Ranking minibinder variants against a bacteriocin-protection protein

The target is a bacterial bacteriocin-protection protein: MERHESDGYPIIPFASAEAFEDWLEKNHAHEPGLWLKFAKKGRGIPTITFEEALESSSCYGWVDSKMYRYDDDYYILRYQPRKKTSKWSPRNSDLAQRLIDEGRMRPAGQAQVDQAKADGRWSGTKG

The starting minibinder is: ETKLEALKDLRDNPEFTDDTLSALRYLVIEILGASDEEYDKQNEISTDADIFRAARRLFKALEAQ

Co-folded model of the target and the binder:
Amino acid sequence: MERHESDGYPIIPFASAEAFEDWLEKNHAHEPGLWLKFAKKGRGIPTITFEEALESSSCYGWVDSKMYRYDDDYYILRYQPRKKTSKWSPRNSDLAQRLIDEGRMRPAGQAQVDQAKADGRWSGTKG
Amino acid sequence: ETKLEALKDLRDNPEFTDDTLSALRYLVIEILGASDEEYDKQNEISTDADIFRAARRLFKALEAQ
């Protein structure tokens, strides 16, 4: 398995959000992170989009934390659990609330939301 | 849409540093990577620190409007 030299985290492409969510379900609790490969636009290579990855990672309490060029066809973003000290923007708070309302939020993501509310790090504007 | 949401997040939430950097990475991918040549030139030296610095300059420019 290819691993990034800076941290040893695996470098993995996913063709879809479902494939990424399957990986997260199996691995989110014991892997410290991963580098997600995204195909550049116009290459005809099917990969998950950034928007899809944002939603899928949010269900498990994971966020992107770094970006690099990979090669002519791909770029990579590192995903890992949100830091306990991270303050939630209104945009990401609203996204998480939508995922909860849709029944998509997983226990790990819910725990992150609950802790952020308890610690005053949440930015849901009402309530 | 998502590009507009990312720009709003950048403008309105300078105190949410980690989430702001996430929005900036999106902007690099969707707006500044319009061609491979431009994307590759900007990413050859791009780090989170470089992206954060560019975003603060963009944020200041938006405030001046």

All structures and binding outcomes described here come from computation, and none has been measured in an experiment.

What does D9->A do to the starting design, our first reference? In the binder's first helix, D9 rests against target R91.

Result: The design ranks lower. The model cannot place it reliably, so the new contacts are unknown. Losing a negative charge beside an arginine is a plausible cause.

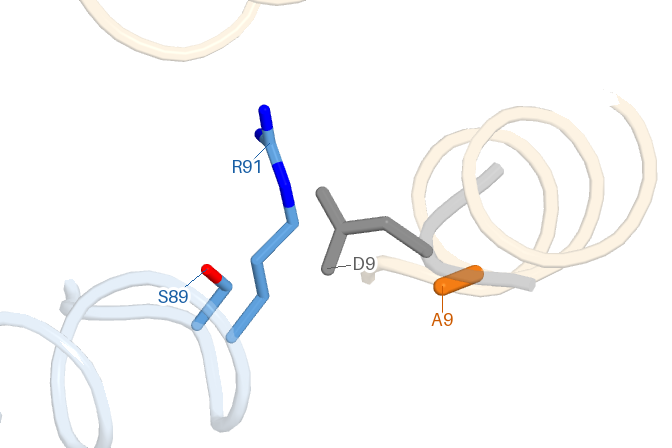
D9->A overlaid on the earlier pose near target S89 and R91, with the old side chain in gray, the new one in orange and target residues in blue. Here and below, any dashes link polar atoms that lie close in one sampled model; the discussion ignores those that don't recur across predictions.

How does a longer acid fare in D18->E? Binder D18, in helix 2, forms a salt bridge with target K83.

Result: The ranking hardly moves, and D18 stays. E18 leans on K83 and hydrogen bonds to target S86, while the salt bridge and a hydrogen bond from binder T2 to target E51 disappear. The gains and losses may cancel.

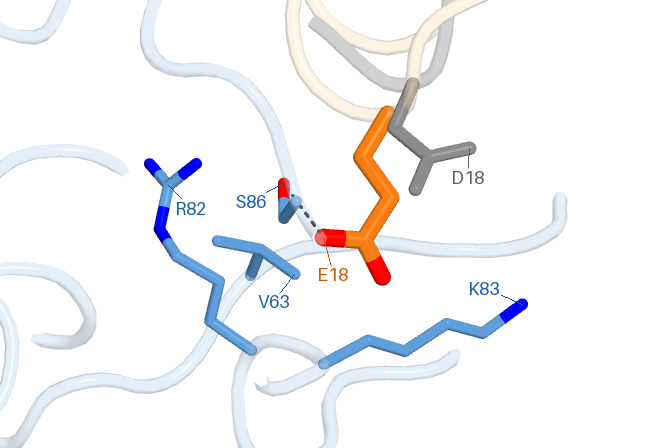
D18->E beside target V63, R82, K83 and S86.

What happens with R25->G? From helix 2, binder R25 forms a salt bridge with target D64, hydrogen bonds to the backbone of S65 and lies along S65, K66 and M67.

Result: This design comes out behind in the prediction, with no dependable pose. Glycine has no side chain to hold that target strand, and its flexibility may also loosen the helix.

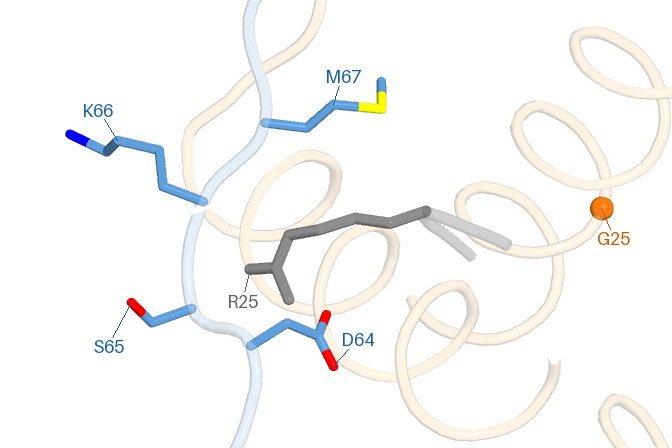
R25->G overlaid on the earlier pose, with target D64, S65, K66 and M67.

Does a larger hydrophobic group suit helix 2 in I29->W? Binder I29 nestles among target F50, M67 and Y75.

Result: By the model, the design is less likely to bind. Its placement is uncertain, but the broad tryptophan ring may be too bulky for this patch.

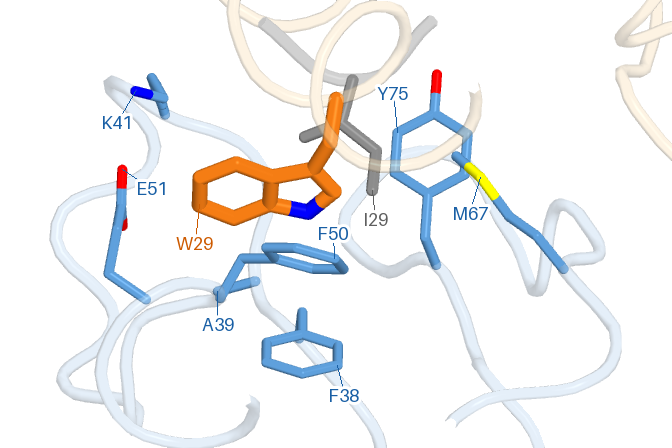
I29->W among target residues including F50, M67 and Y75.

What about I29->L, which changes the shape but not the size of the side chain meeting target F50, M67 and Y75?

Result: It ranks about level with the reference, which keeps I29. This pose is also uncertain, though the contrast with tryptophan suggests that size matters more here than branching.

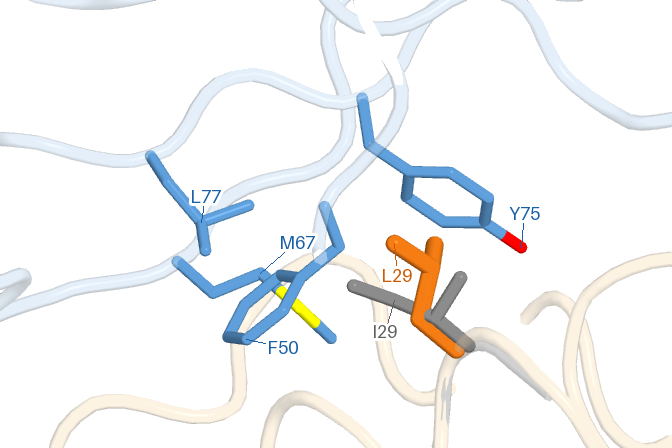
I29->L with target F50, M67, Y75 and L77.

How does the loop substitution N13->G fare? Binder N13 only grazes target P90.

Result: The design ranks lower and has no reliable placement. So faint a contact does not explain the drop, which might instead reflect a more flexible loop.

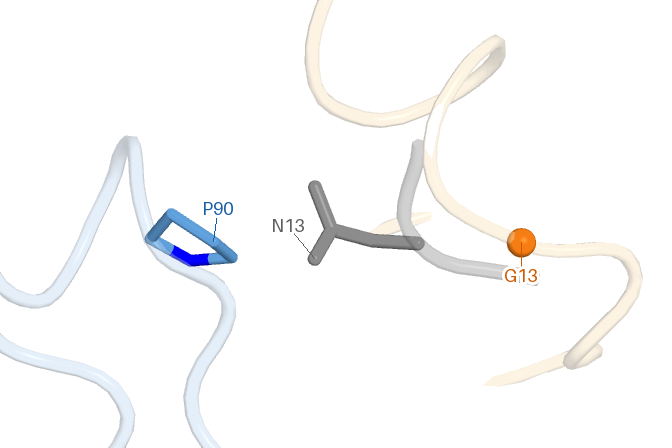
N13->G near target P90.

What follows from D18->H, which puts a ring in place of the binder acid paired with target K83?

Result: The prediction puts it behind, without settling on a pose. Since glutamate is tolerated here and the mostly neutral histidine fares worse, negative charge near K83 probably helps.

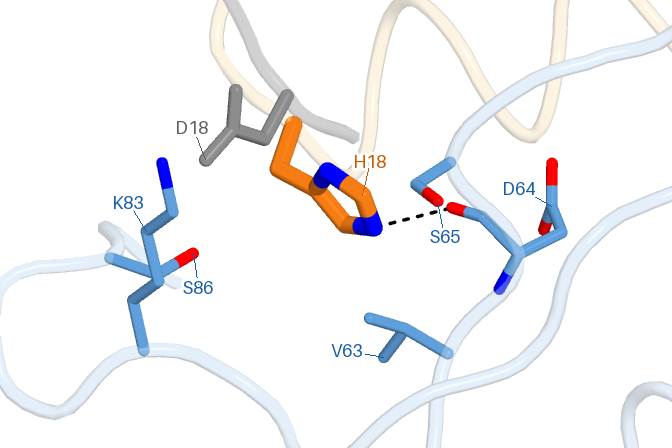
D18->H with target V63, D64, S65, K83 and S86.

What does A23->D bring to helix 2? Binder A23 makes only glancing contact with target R91.

Result: The design ranks far higher and becomes the reference. D23 hydrogen bonds to target S89 and settles against R91, and the binder shifts. Binder E15 gains a salt bridge to target K87, while binder D19 and Y26 reach target W88 and R91, respectively. Links from binder T2 to target E51, R25 to K66 and D36 to R43 are lost. An acid probably suits this spot because it finds both a hydroxyl donor and a positive charge, though the new pose may contribute too.

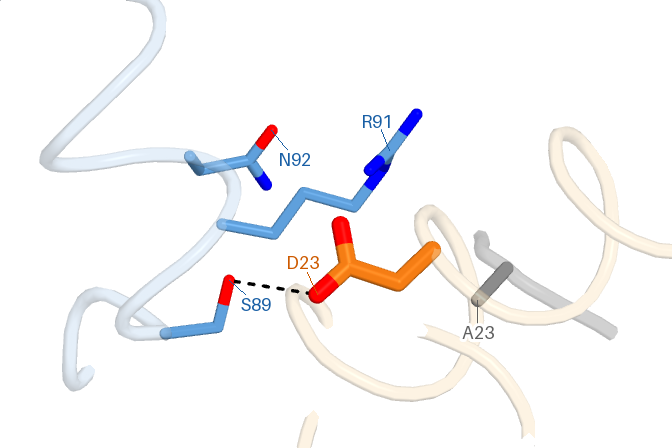
A23->D beside target S89, R91 and N92.

How does helix 3 respond to Y39->I? In the current reference, binder Y39 lies against target K41.

Result: The design comes out ahead in the prediction, so I39 joins D23 in the reference. I39 fits against target M67, Y68, R69 and Y75. Binder A34 also meets target Y75, and binder D40 forms a salt bridge with target R69. The compact hydrophobic side chain seems to seat helix 3 more snugly on the target's strands.

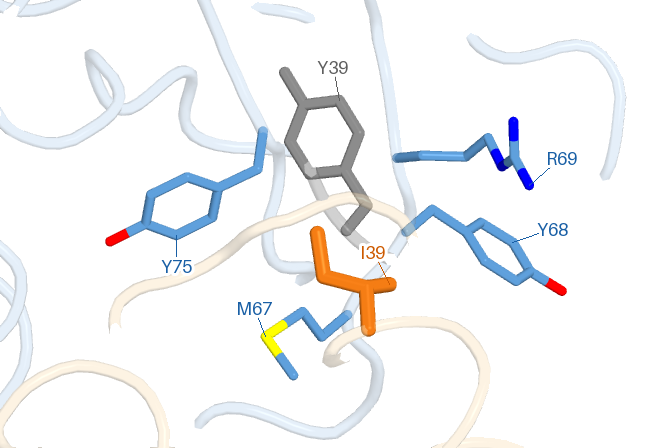
Y39->I with target M67, Y68, R69 and Y75, the old binder overlaid on the new pose.

What does extra reach do in D23->E? Binder D23 hydrogen bonds to target S89 and rests against R91, with which it now forms a salt bridge.

Result: The two designs rank about the same, and D23 remains. E23 keeps the S89 bond and touches R91 without the salt bridge. Binder Y26 loses contact with R91, but binder E30 no longer sits near the like charge of target E51, which may compensate.

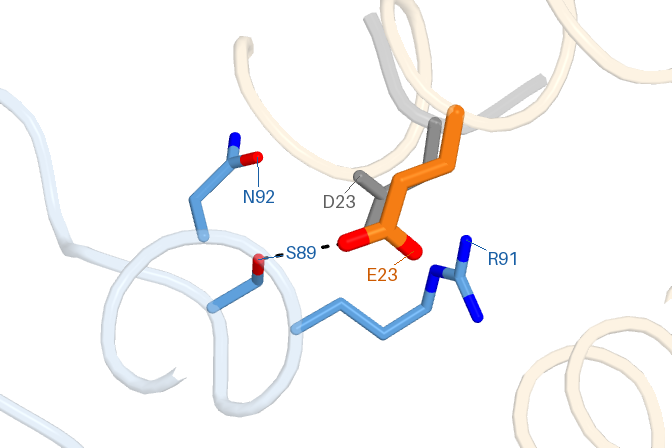
D23->E near target S89, R91 and N92.

What comes of removing a hydroxyl with Y26->F? Binder Y26, in helix 2, touches target F50 and R91.

Result: The prediction is essentially a tie, leaving Y26 in place. F26 keeps both neighbours and adds target E51, suggesting that the ring does most of the work.

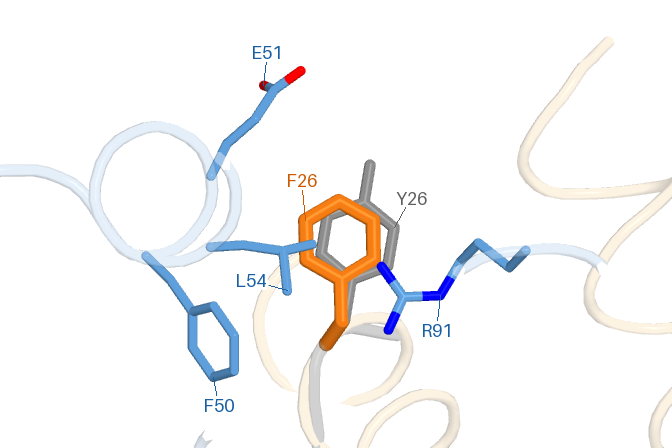
Y26->F among target F50, E51, L54 and R91.

How does R25->L compare? Binder R25 pairs with the charge of target D64, hydrogen bonds to the backbone of D64 and S65, and lies against S65 and M67.

Result: The model rates this design less likely to bind. L25 makes hydrophobic contact with target F50 and M67 but none of the polar bonds, and binder Q42 loses touch with M67. Easing the repulsion between binder E30 and target E51 does not make up for it. With glycine also ranking lower, arginine's charged tip appears important.

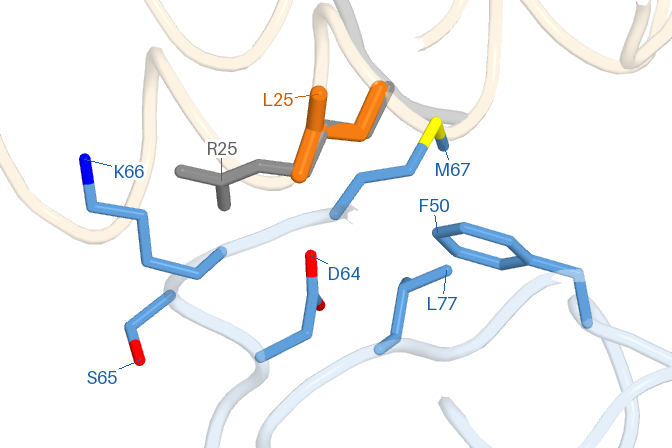
R25->L with target F50, D64, S65, K66, M67 and L77.

What is the effect of E1->M at the binder's N-terminus? E1 has no consistent contact with the target.

Result: This design comes out far ahead in the prediction and takes over as the reference, retaining D23 and I39. M1 lies against target P90, R91 and D94, and its backbone hydrogen bonds to D94. Binder Y26 also gains contact with target E51 and L54. Flexible, uncharged methionine can probably cover the proline ring and the arginine's carbon chain, whereas glutamate might be repelled by D94.

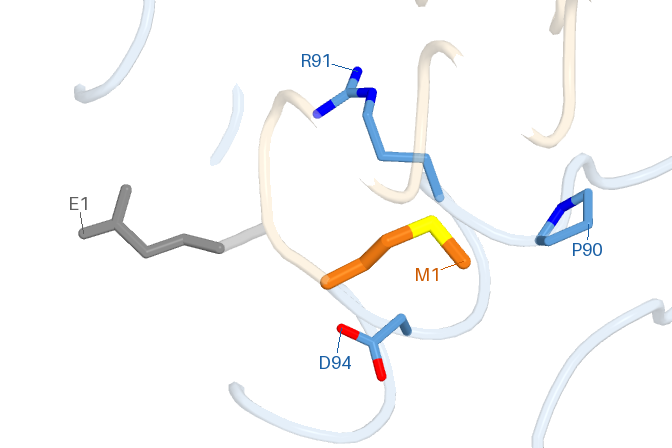
E1->M with target P90, R91 and D94, the old binder overlaid on the new pose.

How does D23->E fare with M1 present? Binder D23 still has its hydrogen bond to target S89 and its close contact and salt bridge with R91.

Result: This time the design ranks lower. E23 again keeps both neighbours without the salt bridge. Although binder D19 gains a hydrogen bond to S89, binder M1 loses its hold on target D94 and binder A6 parts from R91. The longer acid, tolerated earlier, may disturb the N-terminus now docked nearby.

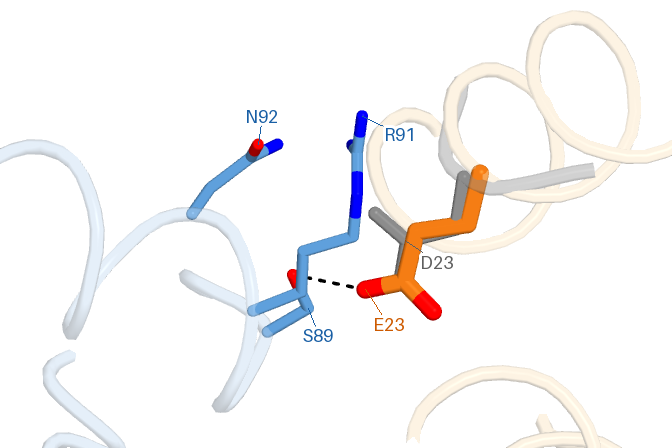
D23->E in the M1 design, beside target S89, R91 and N92.

What does D19->T change? In helix 2, binder D19 forms a salt bridge with target R82, tucks against W88, S89 and N92, and hydrogen bonds to N92 and the S89 backbone.

Result: It falls behind the reference in the prediction. T19 makes only a hydrogen bond to the backbone of target K87. Binder D18 trades its salt bridge with target K83 for a hydrogen bond to S86, while binder D9 and D23 reach target P90 and N92, respectively. These additions apparently cannot replace the network around the carboxylate.

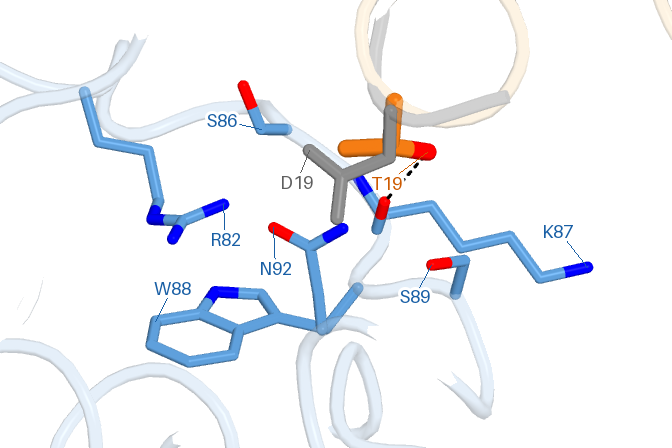
D19->T with target R82, S86, K87, W88, S89 and N92.

And what of D19->R, which reverses the charge of the binder residue held by target R82, W88, S89 and N92?

Result: The design is far less likely to bind, by the model. R19 merely rests on S89. Binder E15 loses its salt bridge to target K87, and binder A6 and D23 no longer lie against target R91, although binder R25 gains a hydrogen bond to the backbone of target D64. Added bulk and repulsion from R82 probably explain why arginine costs more than threonine.

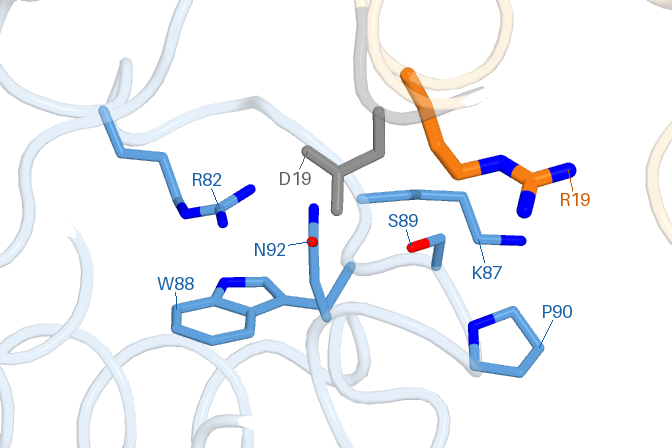
D19->R with target R82, K87, W88, S89, P90 and N92.

How does a charge reversal in a loop, E15->K, play out? Binder E15 forms a salt bridge with target K87.

Result: The ranking is about unchanged, and the reference keeps E15. K15 finds no lasting partner, so the salt bridge seems to add little, as is common for ion pairs exposed to water.

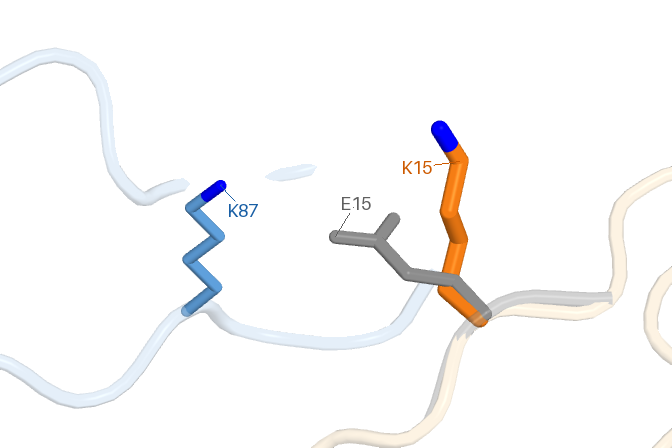
E15->K near target K87.

The best design overall is E1->M + A23->D + Y39->I, which ranks far higher than the start and has a confidently predicted interface: MTKLEALKDLRDNPEFTDDTLSDLRYLVIEILGASDEEIDKQNEISTDADIFRAARRLFKALEAQ

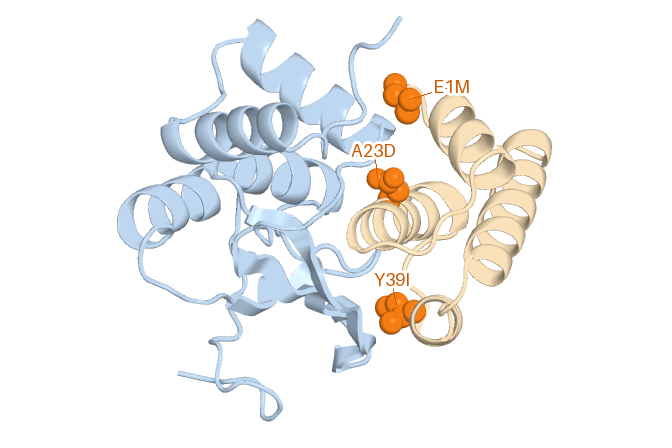
The whole final complex, with the target in pale blue, the binder in pale orange and the side chains changed from the start as orange spheres.

For this target, the predictions favor a binder whose second helix offers acids to a basic, polar patch. Binder position 19 prefers aspartate, facing target R82, S89 and N92. Position 23 does best with aspartate beside target S89 and R91, especially once the N-terminus is docked, while position 18 accepts either acid near target K83. At binder position 25 the preferred charge flips, with arginine engaging target D64 and the neighbouring backbone.

Around these polar anchors, the model favors hydrophobic side chains that fit closely. That means methionine at binder position 1 against target P90 and R91, tyrosine or phenylalanine at 26 beside target F50, isoleucine or perhaps leucine at 29 among target F50, M67 and Y75, and isoleucine at 39 on the target strands around M67 and Y75.

The predictions argue most strongly against arginine at binder position 19. They also disfavor threonine there, histidine at 18, glycine or leucine at 25 and tryptophan at 29, along with alanine at 9 and glycine at 13 for less clear reasons. The charge at binder position 15 appears to matter little.